# Side-chain replacements in a minibinder against the thioesterase PaaI

The target was the acyl-coenzyme A thioesterase PaaI from Rhodobacterales.

Target sequence: MQDLNPEIAQYIHGDYQTQNLLKSFSAKMTKLSLGHVEIEAPIAETILNQHGFAHAGFGFSLADTAAGYAAITYLPLGHNILTVESKINYLAPAKGDTLCAVGRVIRPGRRLSVVVVDLFAITEKTQQKIAILQTTMMPVAPEEAQGARSF

Starting binder sequence: SDRKKKVQQFMSGIAFILDNYNSAKILKEYFRSKAKRAEKKKDKSDAQKELLASLQEAADADLTADEAKDALREMIKEFGPEAFASVFNN

Modelled complex:
Amino acid sequence: MQDLNPEIAQYIHGDYQTQNLLKSFSAKMTKLSLGHVEIEAPIAETILNQHGFAHAGFGFSLADTAAGYAAITYLPLGHNILTVESKINYLAPAKGDTLCAVGRVIRPGRRLSVVVVDLFAITEKTQQKIAILQTTMMPVAPEEAQGARSF
Amino acid sequence: SDRKKKVQQFMSGIAFILDNYNSAKILKEYFRSKAKRAEKKKDKSDAQKELLASLQEAADADLTADEAKDALREMIKEFGPEAFASVFNN
């Protein structure tokens, strides 16, 4: 089994510390391996919608970030990604204590990378899938990575 | 400051490596890669030259994974996190 290059892991873990939106959510990267990133955050009162469920945008932000870093794990150091397309389907109300985004690269590639993210709402008793995101990302070389965003 | 944040980012990544990597081969390759990057730094101080030598020695040594991790911890302790991180910048 091929392990994640430790220089890429070092970069990703350090770069995650600058994700101000996720910091404001108290979101933690709980898994980082080749093609697989998990981000978990509490469902705090401040991110609830009018029905008392986690806002759809809160879940999307965790999923998008998990997908971006998962795709980067397959790229050479210094490469980044741009999101070409992202689609999310909400399957159930986001009700629980924490939200967990599980991003897995389905297809790494030099021109296109496809990532799927499962979102789970978690309680002491249950883990329910509340959304699925599929995203297509375009790798960009270091000279074009400046200004690269998409997650 | 930007420099302090970059050192913190760098060191959080080192902590991740220490906690999650247990292959002597991978850690040896990490040292070799860092040594090559440090060689490229212009105008190294005496401390930075000594750190480069330590990286090269660790890369060439027949270390267990635990010994490699200890070597990394000792380099950071000896040189300090800011000096350790700076040798990889131009």

Every structure and binding outcome described here was computed, and none was measured experimentally.

## Helix 1 and positions away from the interface

The first mutant carried N20R, in helix 1 of the binder, and its predicted effect on binding was unfavorable. Neither Asn20 nor the arginine made a lasting contact with the target, so the contacts did not explain the decline. The starting design remained the running best.

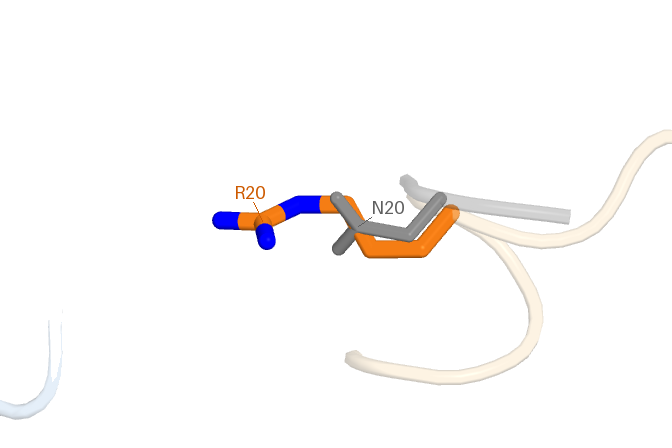
The binder's N20R replacement, with the old side chain in gray and the new one in orange; target residues are blue in close-ups, but none is near enough to appear here. Only one of the repeated predictions is pictured each time, with dashes for its possible hydrogen bonds; some don't hold up in repeat predictions, and the text doesn't count them.

In the mutant combining I17V, L52I and F84I, predicted recognition of the target was greatly improved. Val17, in helix 1, lay against target Pro6 and Gln10 as the larger isoleucine had, while positions 52 (helix 3) and 84 (helix 5) had no persistent target contact before or after.

Elsewhere in the binder, Ser12 gained a hydrogen bond to target His13, Phe16 reached target Met1, and Tyr21 bonded to the Met1 backbone. Binder Phe10 lost its packing and backbone hydrogen bond with target Gln10. The altered side chains may have let the binder settle differently, but no single replacement could be credited. All three were carried forward.

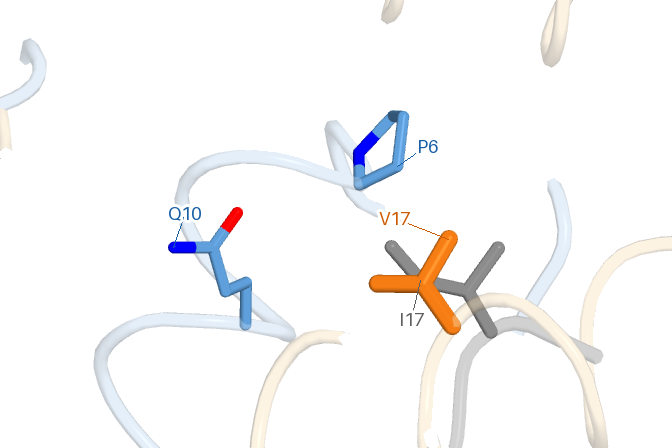
The binder's I17V replacement, with target Pro6 and Gln10.

## Helix 2 opposite target Glu7 and Gln10

With S33A, the binder was predicted to hold the target about as strongly as the running best did. Ser33, in helix 2, had formed a hydrogen bond to target Glu7, which alanine only grazed. The hydroxyl thus appeared dispensable, perhaps because binder Lys34 also engaged that glutamate. The replacement was not adopted.

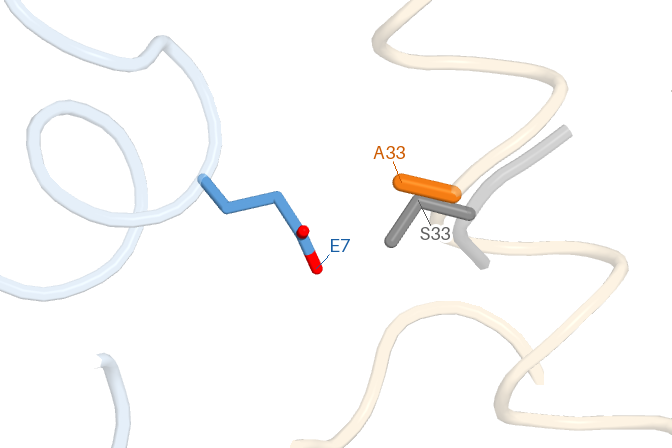
The binder's S33A replacement beside target Glu7.

Relative to the running best, Y30F was predicted to disfavor complex formation. Binder Tyr30, in helix 2, rested on target Pro6 and Glu7 and formed a hydrogen bond to target Gln10. Phenylalanine preserved the packing but lacked the hydroxyl needed for that bond, suggesting that the bond was useful in this setting. Tyrosine was retained.

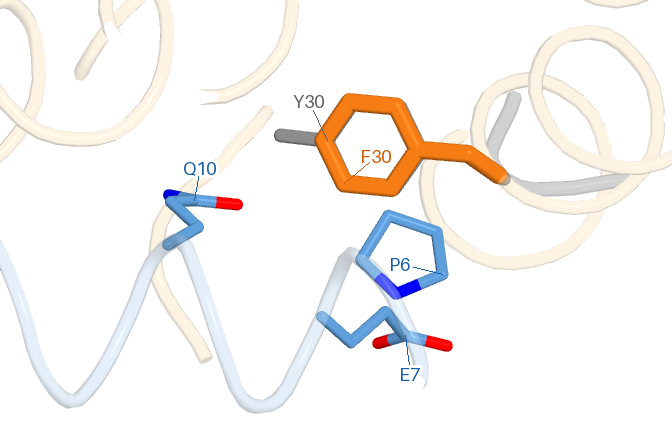
The binder's Y30F replacement, with target Pro6, Glu7 and Gln10.

The computed effect of Y30L on binding was strongly unfavorable. The mutant could not be placed reliably on the target and was set aside. Leucine removed the aromatic ring as well as the hydroxyl, and the larger penalty than with phenylalanine suggested that a flat ring suited target Pro6 and Glu7 better than a shorter, branched side chain.

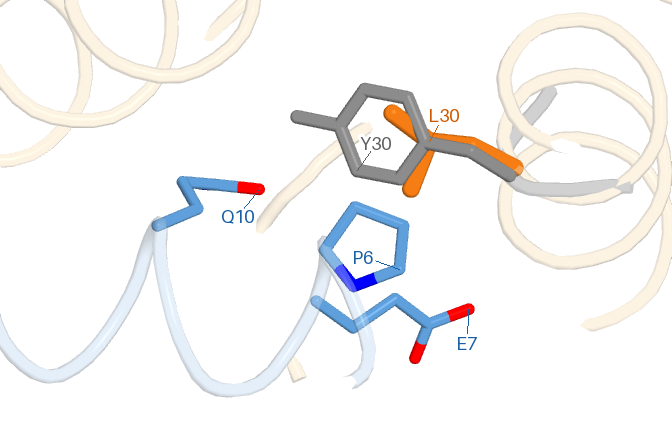
The binder's Y30L replacement, with target Pro6, Glu7 and Gln10.

## Helix 1 and the adjoining loop

In the mutant carrying S12H, Y21R and N90H, modelled recognition was far poorer than in the running best, and no dependable binding arrangement emerged. Binder Ser12 had bonded to target His13, and the terminal Asn90 had touched target Leu77. Tyr21, in the loop after helix 1, had bonded to the backbone of target Met1 and Leu4 while covering Met1, Pro6 and Ala9. A flexible, charged arginine might fit that largely nonpolar patch poorly, although its effect was not isolated. None of the replacements was kept.

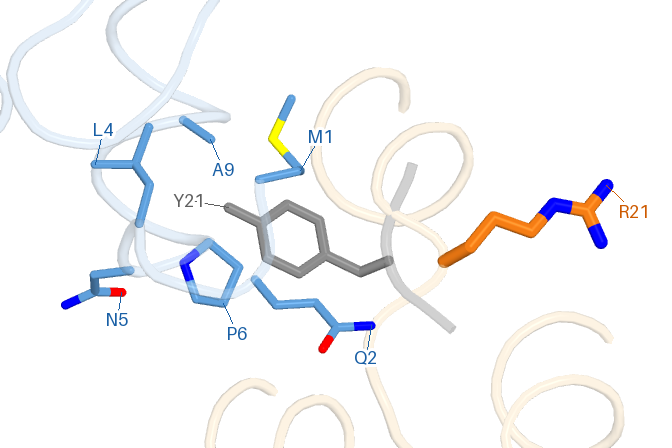
The binder's Y21R replacement, superimposed on the earlier design's pose, with target Met1, Gln2, Leu4, Asn5, Pro6 and Ala9.

A binder bearing F16Y was expected to bind about as strongly as the running best. Phe16, in helix 1, sat against target Met1, Ala9, His13 and Leu32. Tyrosine kept all of these except Met1, and binder Tyr21 gained packing against target Leu4. The site seemed to accommodate an added hydroxyl without benefiting from it, and Phe16 stayed.

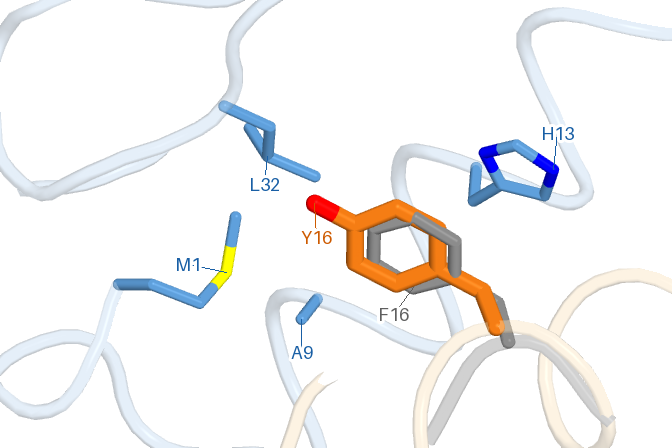
The binder's F16Y replacement among target Met1, Ala9, His13 and Leu32.

Compared with the running best, Q9I, F16D and S33A together strongly disfavored complex formation in the prediction. The binder's placement became uncertain, and the mutant was dropped. In helix 1, Gln9 had rested on target Gly14 and Thr18, while Phe16 had occupied the mostly hydrophobic site around target Ala9 and Leu32. Because S33A alone had been tolerated, the helix 1 replacements were the likelier causes. Burying a charged aspartate in place of a ring could be costly, but Q9I might also have contributed.

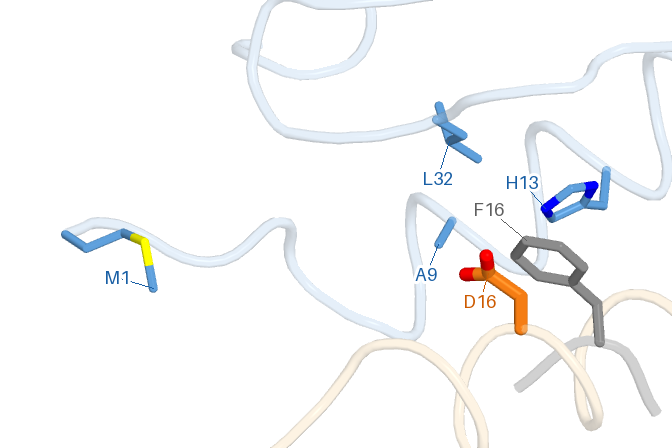
The binder's F16D replacement, with target Met1, Ala9, His13 and Leu32.

For F10V, the predicted effect on binding was favorable. In the running best, Phe10 of helix 1 only brushed target Gln10, and valine did the same, so the contacts offered no clear reason for the gain. A large ring was apparently unnecessary here. This mutant became the running best, adding Val10 to Val17, Ile52 and Ile84.

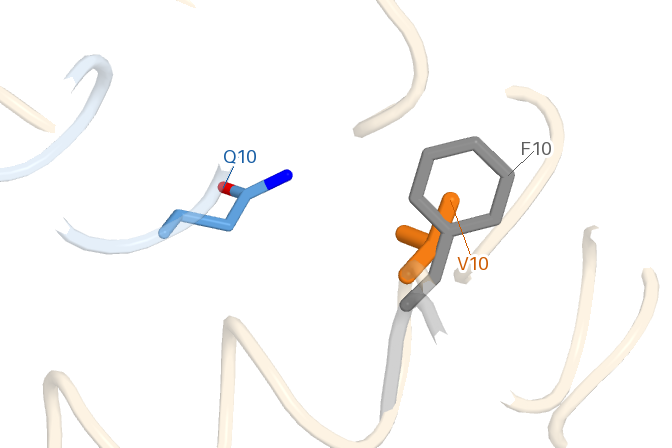
The binder's F10V replacement near target Gln10.

## Contacts along the target's N-terminal segment

In the mutant with V17L, I26F and Y30F, predicted recognition fell far below that of the running best. Binder Leu17 met target Ala9 and Gln10, whereas valine had met Pro6 and Gln10. In helix 2, Phe26 stayed on target Pro6, and Phe30 exchanged the hydrogen bond to target Gln10 for packing.

Binder Tyr21 gained contacts with target His13, and binder Ser33 packed against Glu7. However, binder Ser12 lost its bond to His13, and Phe16 lost target Met1 and Ala9. Added bulk near Pro6 may have shifted the interface, though the replacements could not be judged separately. The running best was unchanged.

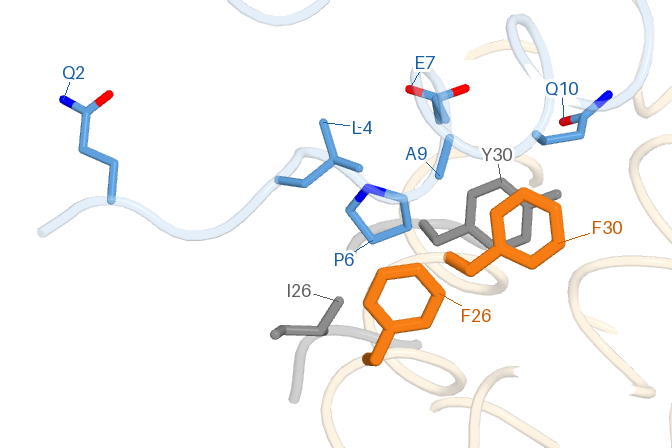
The binder's Y30F and I26F replacements, with target Gln2, Leu4, Pro6, Glu7, Ala9 and Gln10.

With N20Y, the binder was predicted to bind less strongly. In the current running best, Asn20 of helix 1 lay against target Met1 and used its backbone to bond to target Gln2. Tyrosine instead bonded to the backbone of target Leu32, while Met1 lost its packing with binder Phe16 and its hydrogen bond from Tyr21. The new bond apparently did not compensate, and the replacement was discarded.

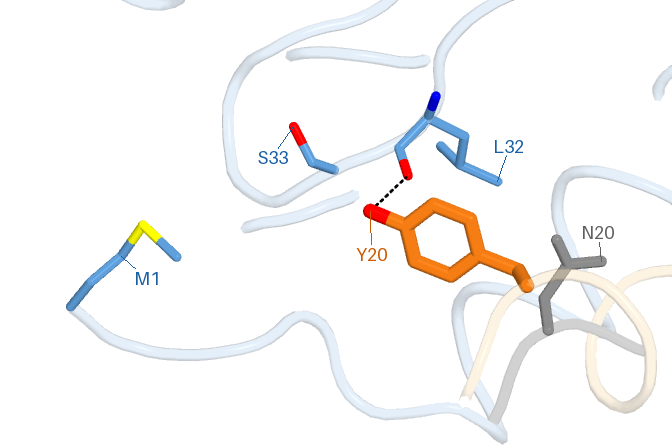
The binder's N20Y replacement, with the target's Met1, Leu32 and Ser33.

Relative to the running best, N20L disfavored modelled complex formation. Leucine gave up the asparagine's contacts and only skimmed target Ala9 and Leu32. The same Phe16 and Tyr21 links to target Met1 disappeared, and binder Ile14 lost target Gln10, although binder Ile26 gained target Asp3. Together with N20Y, this suggested that the compact, polar asparagine helped seat the target's N terminus. Asn20 was retained.

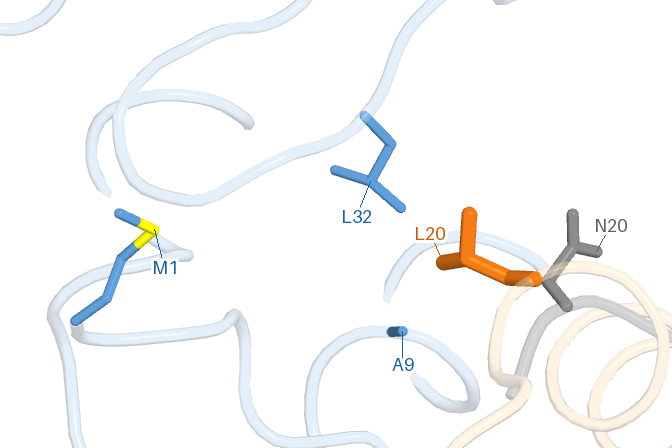
The binder's N20L replacement, with target Met1, Ala9 and Leu32.

## Polar and aromatic contacts across helices 1 and 2

The combined effect of Q9N, Y30F and S33A on predicted binding was roughly neutral. The shorter binder Asn9 kept target Gly14 but lost Thr18. In helix 2, Phe30 and Ala33 packed against target Gln10 and Glu7, respectively, in place of hydrogen bonds, and Arg37 gained contact with target Leu77. Since Y30F alone had been unfavorable in an earlier background, the value of the hydroxyl seemed to depend on context, with new packing possibly offsetting its loss. The mutant was not carried forward.

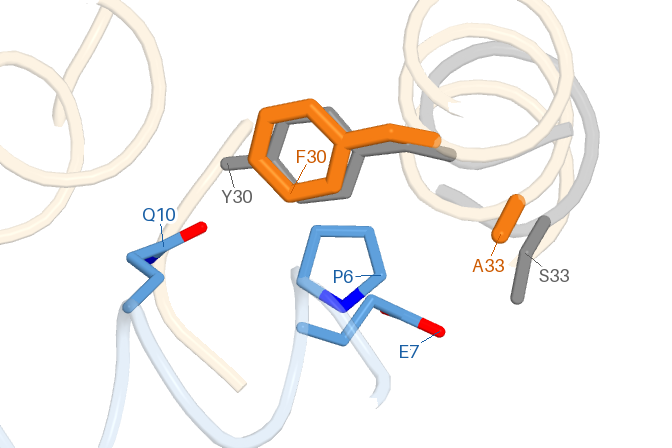
The binder's Y30F and S33A replacements, with target Pro6, Glu7 and Gln10.

In the mutant combining Y21I, S23Y and K34L, computed recognition was much poorer than in the running best, and the complex had no trustworthy geometry. Isoleucine could not reproduce the side-chain hydrogen bonds from binder Tyr21 to the target backbone, and leucine could not replace the salt bridge from binder Lys34 to target Glu7. Binder Ser23, a loop residue that had scarcely reached target Gln2, also became much bulkier. Any of these changes could have contributed, and none was kept.

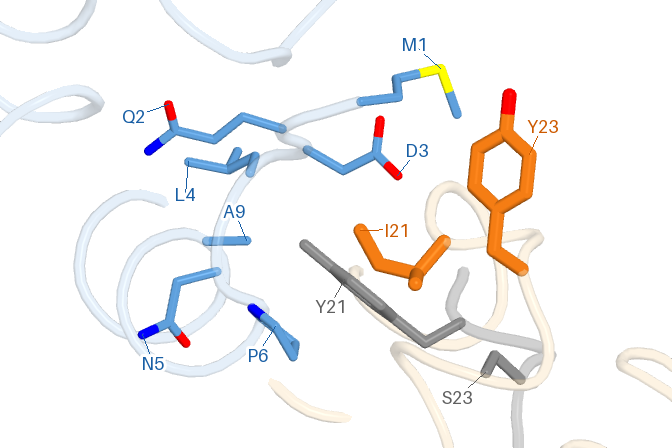
The binder's Y21I and S23Y replacements, with target Met1 through Pro6 and Ala9.

A binder carrying Y30R, S33D and K34E was expected to bind far less strongly. Its position on the target was unresolved, and the running best stood. All three original helix 2 residues had contacted target Glu7. The replacements removed an aromatic ring and introduced carboxylates where they would face that glutamate, making lost packing and charge repulsion plausible but inseparable causes.

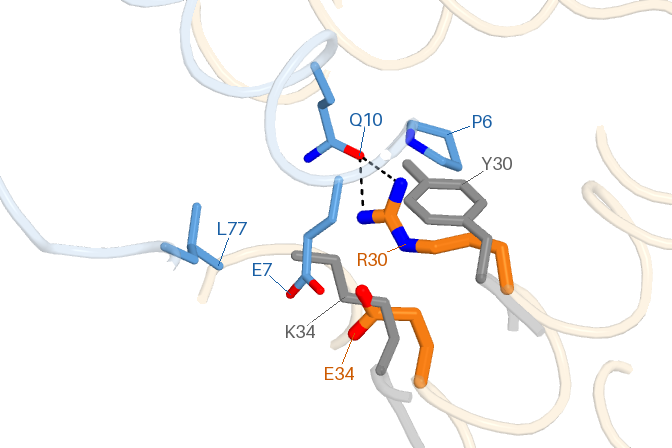
The binder's Y30R and K34E replacements, with target Pro6, Glu7, Gln10 and Leu77.

Against the running best, D2E, F16Y and S45T left predicted complex formation essentially unaffected. Binder positions 2 (helix 1) and 45 (a loop) had no stable target contact in either form. Tyr16 again kept target Ala9, His13 and Leu32 but lost Met1. Hydrogen bonds from binder Ser12 to target His13 and from Tyr21 to the target Met1 backbone also disappeared, suggesting that neither was essential. The replacements were not adopted.

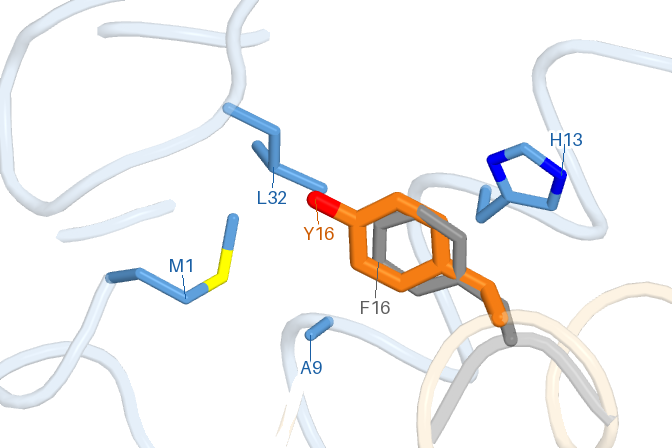
The binder's F16Y replacement, with target Met1, Ala9, His13 and Leu32.

For K34E alone, the predicted effect on binding was strongly unfavorable. Lys34, in helix 2, had both packed against target Glu7 and formed a salt bridge with it, whereas the mutant could not be positioned with confidence. The charge reversal probably turned attraction into repulsion, and it could have been enough to account for the decline with Y30R, S33D and K34E. Lysine was retained.

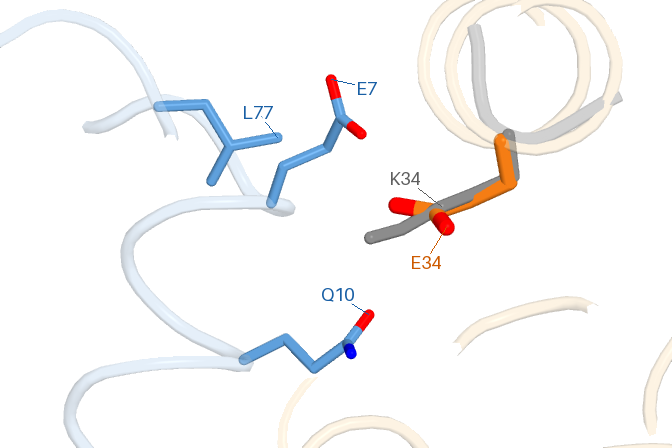
The binder's K34E replacement, superimposed on the earlier design's pose, with target Glu7, Gln10 and Leu77.

## The interface as a whole

The best design overall carried F10V, I17V, L52I and F84I. Its predicted binding was far better than that of the starting design, and its interface was modelled with confidence.

Final binder sequence: SDRKKKVQQVMSGIAFVLDNYNSAKILKEYFRSKAKRAEKKKDKSDAQKELIASLQEAADADLTADEAKDALREMIKEFGPEAIASVFNN

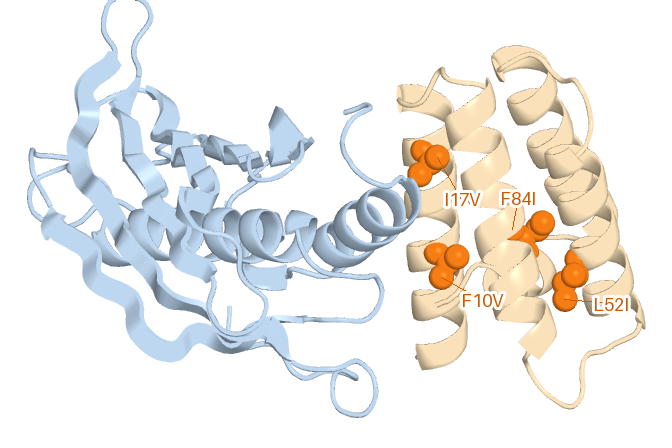
The final complex, with the target in pale blue, the binder in pale orange and side chains that differ from the start as orange spheres.

The predictions favored a binder that covered the target's N-terminal loop and following helix with aromatic side chains. Position 16 accepted phenylalanine or tyrosine against target Ala9, His13 and Leu32. Binder Tyr21 combined packing with bonds to the target backbone, although it was never replaced alone. Position 30 favored a ring over target Pro6 and Glu7, preferably tyrosine. Opposite Glu7, the predictions favored a positive charge at binder position 34, joined in the final model by a salt bridge from Arg37, while position 33 tolerated serine or alanine.

In helix 1, the predictions preferred valine to phenylalanine at position 10 and asparagine to arginine, tyrosine or leucine at position 20. Val17 was supported only together with Ile52 and Ile84. The clearest choices to avoid were glutamate at position 34 and leucine at position 30. Combined mutants also argued, less directly, against aspartate at position 16, loss of Tyr21 and added bulk at positions 17 and 26.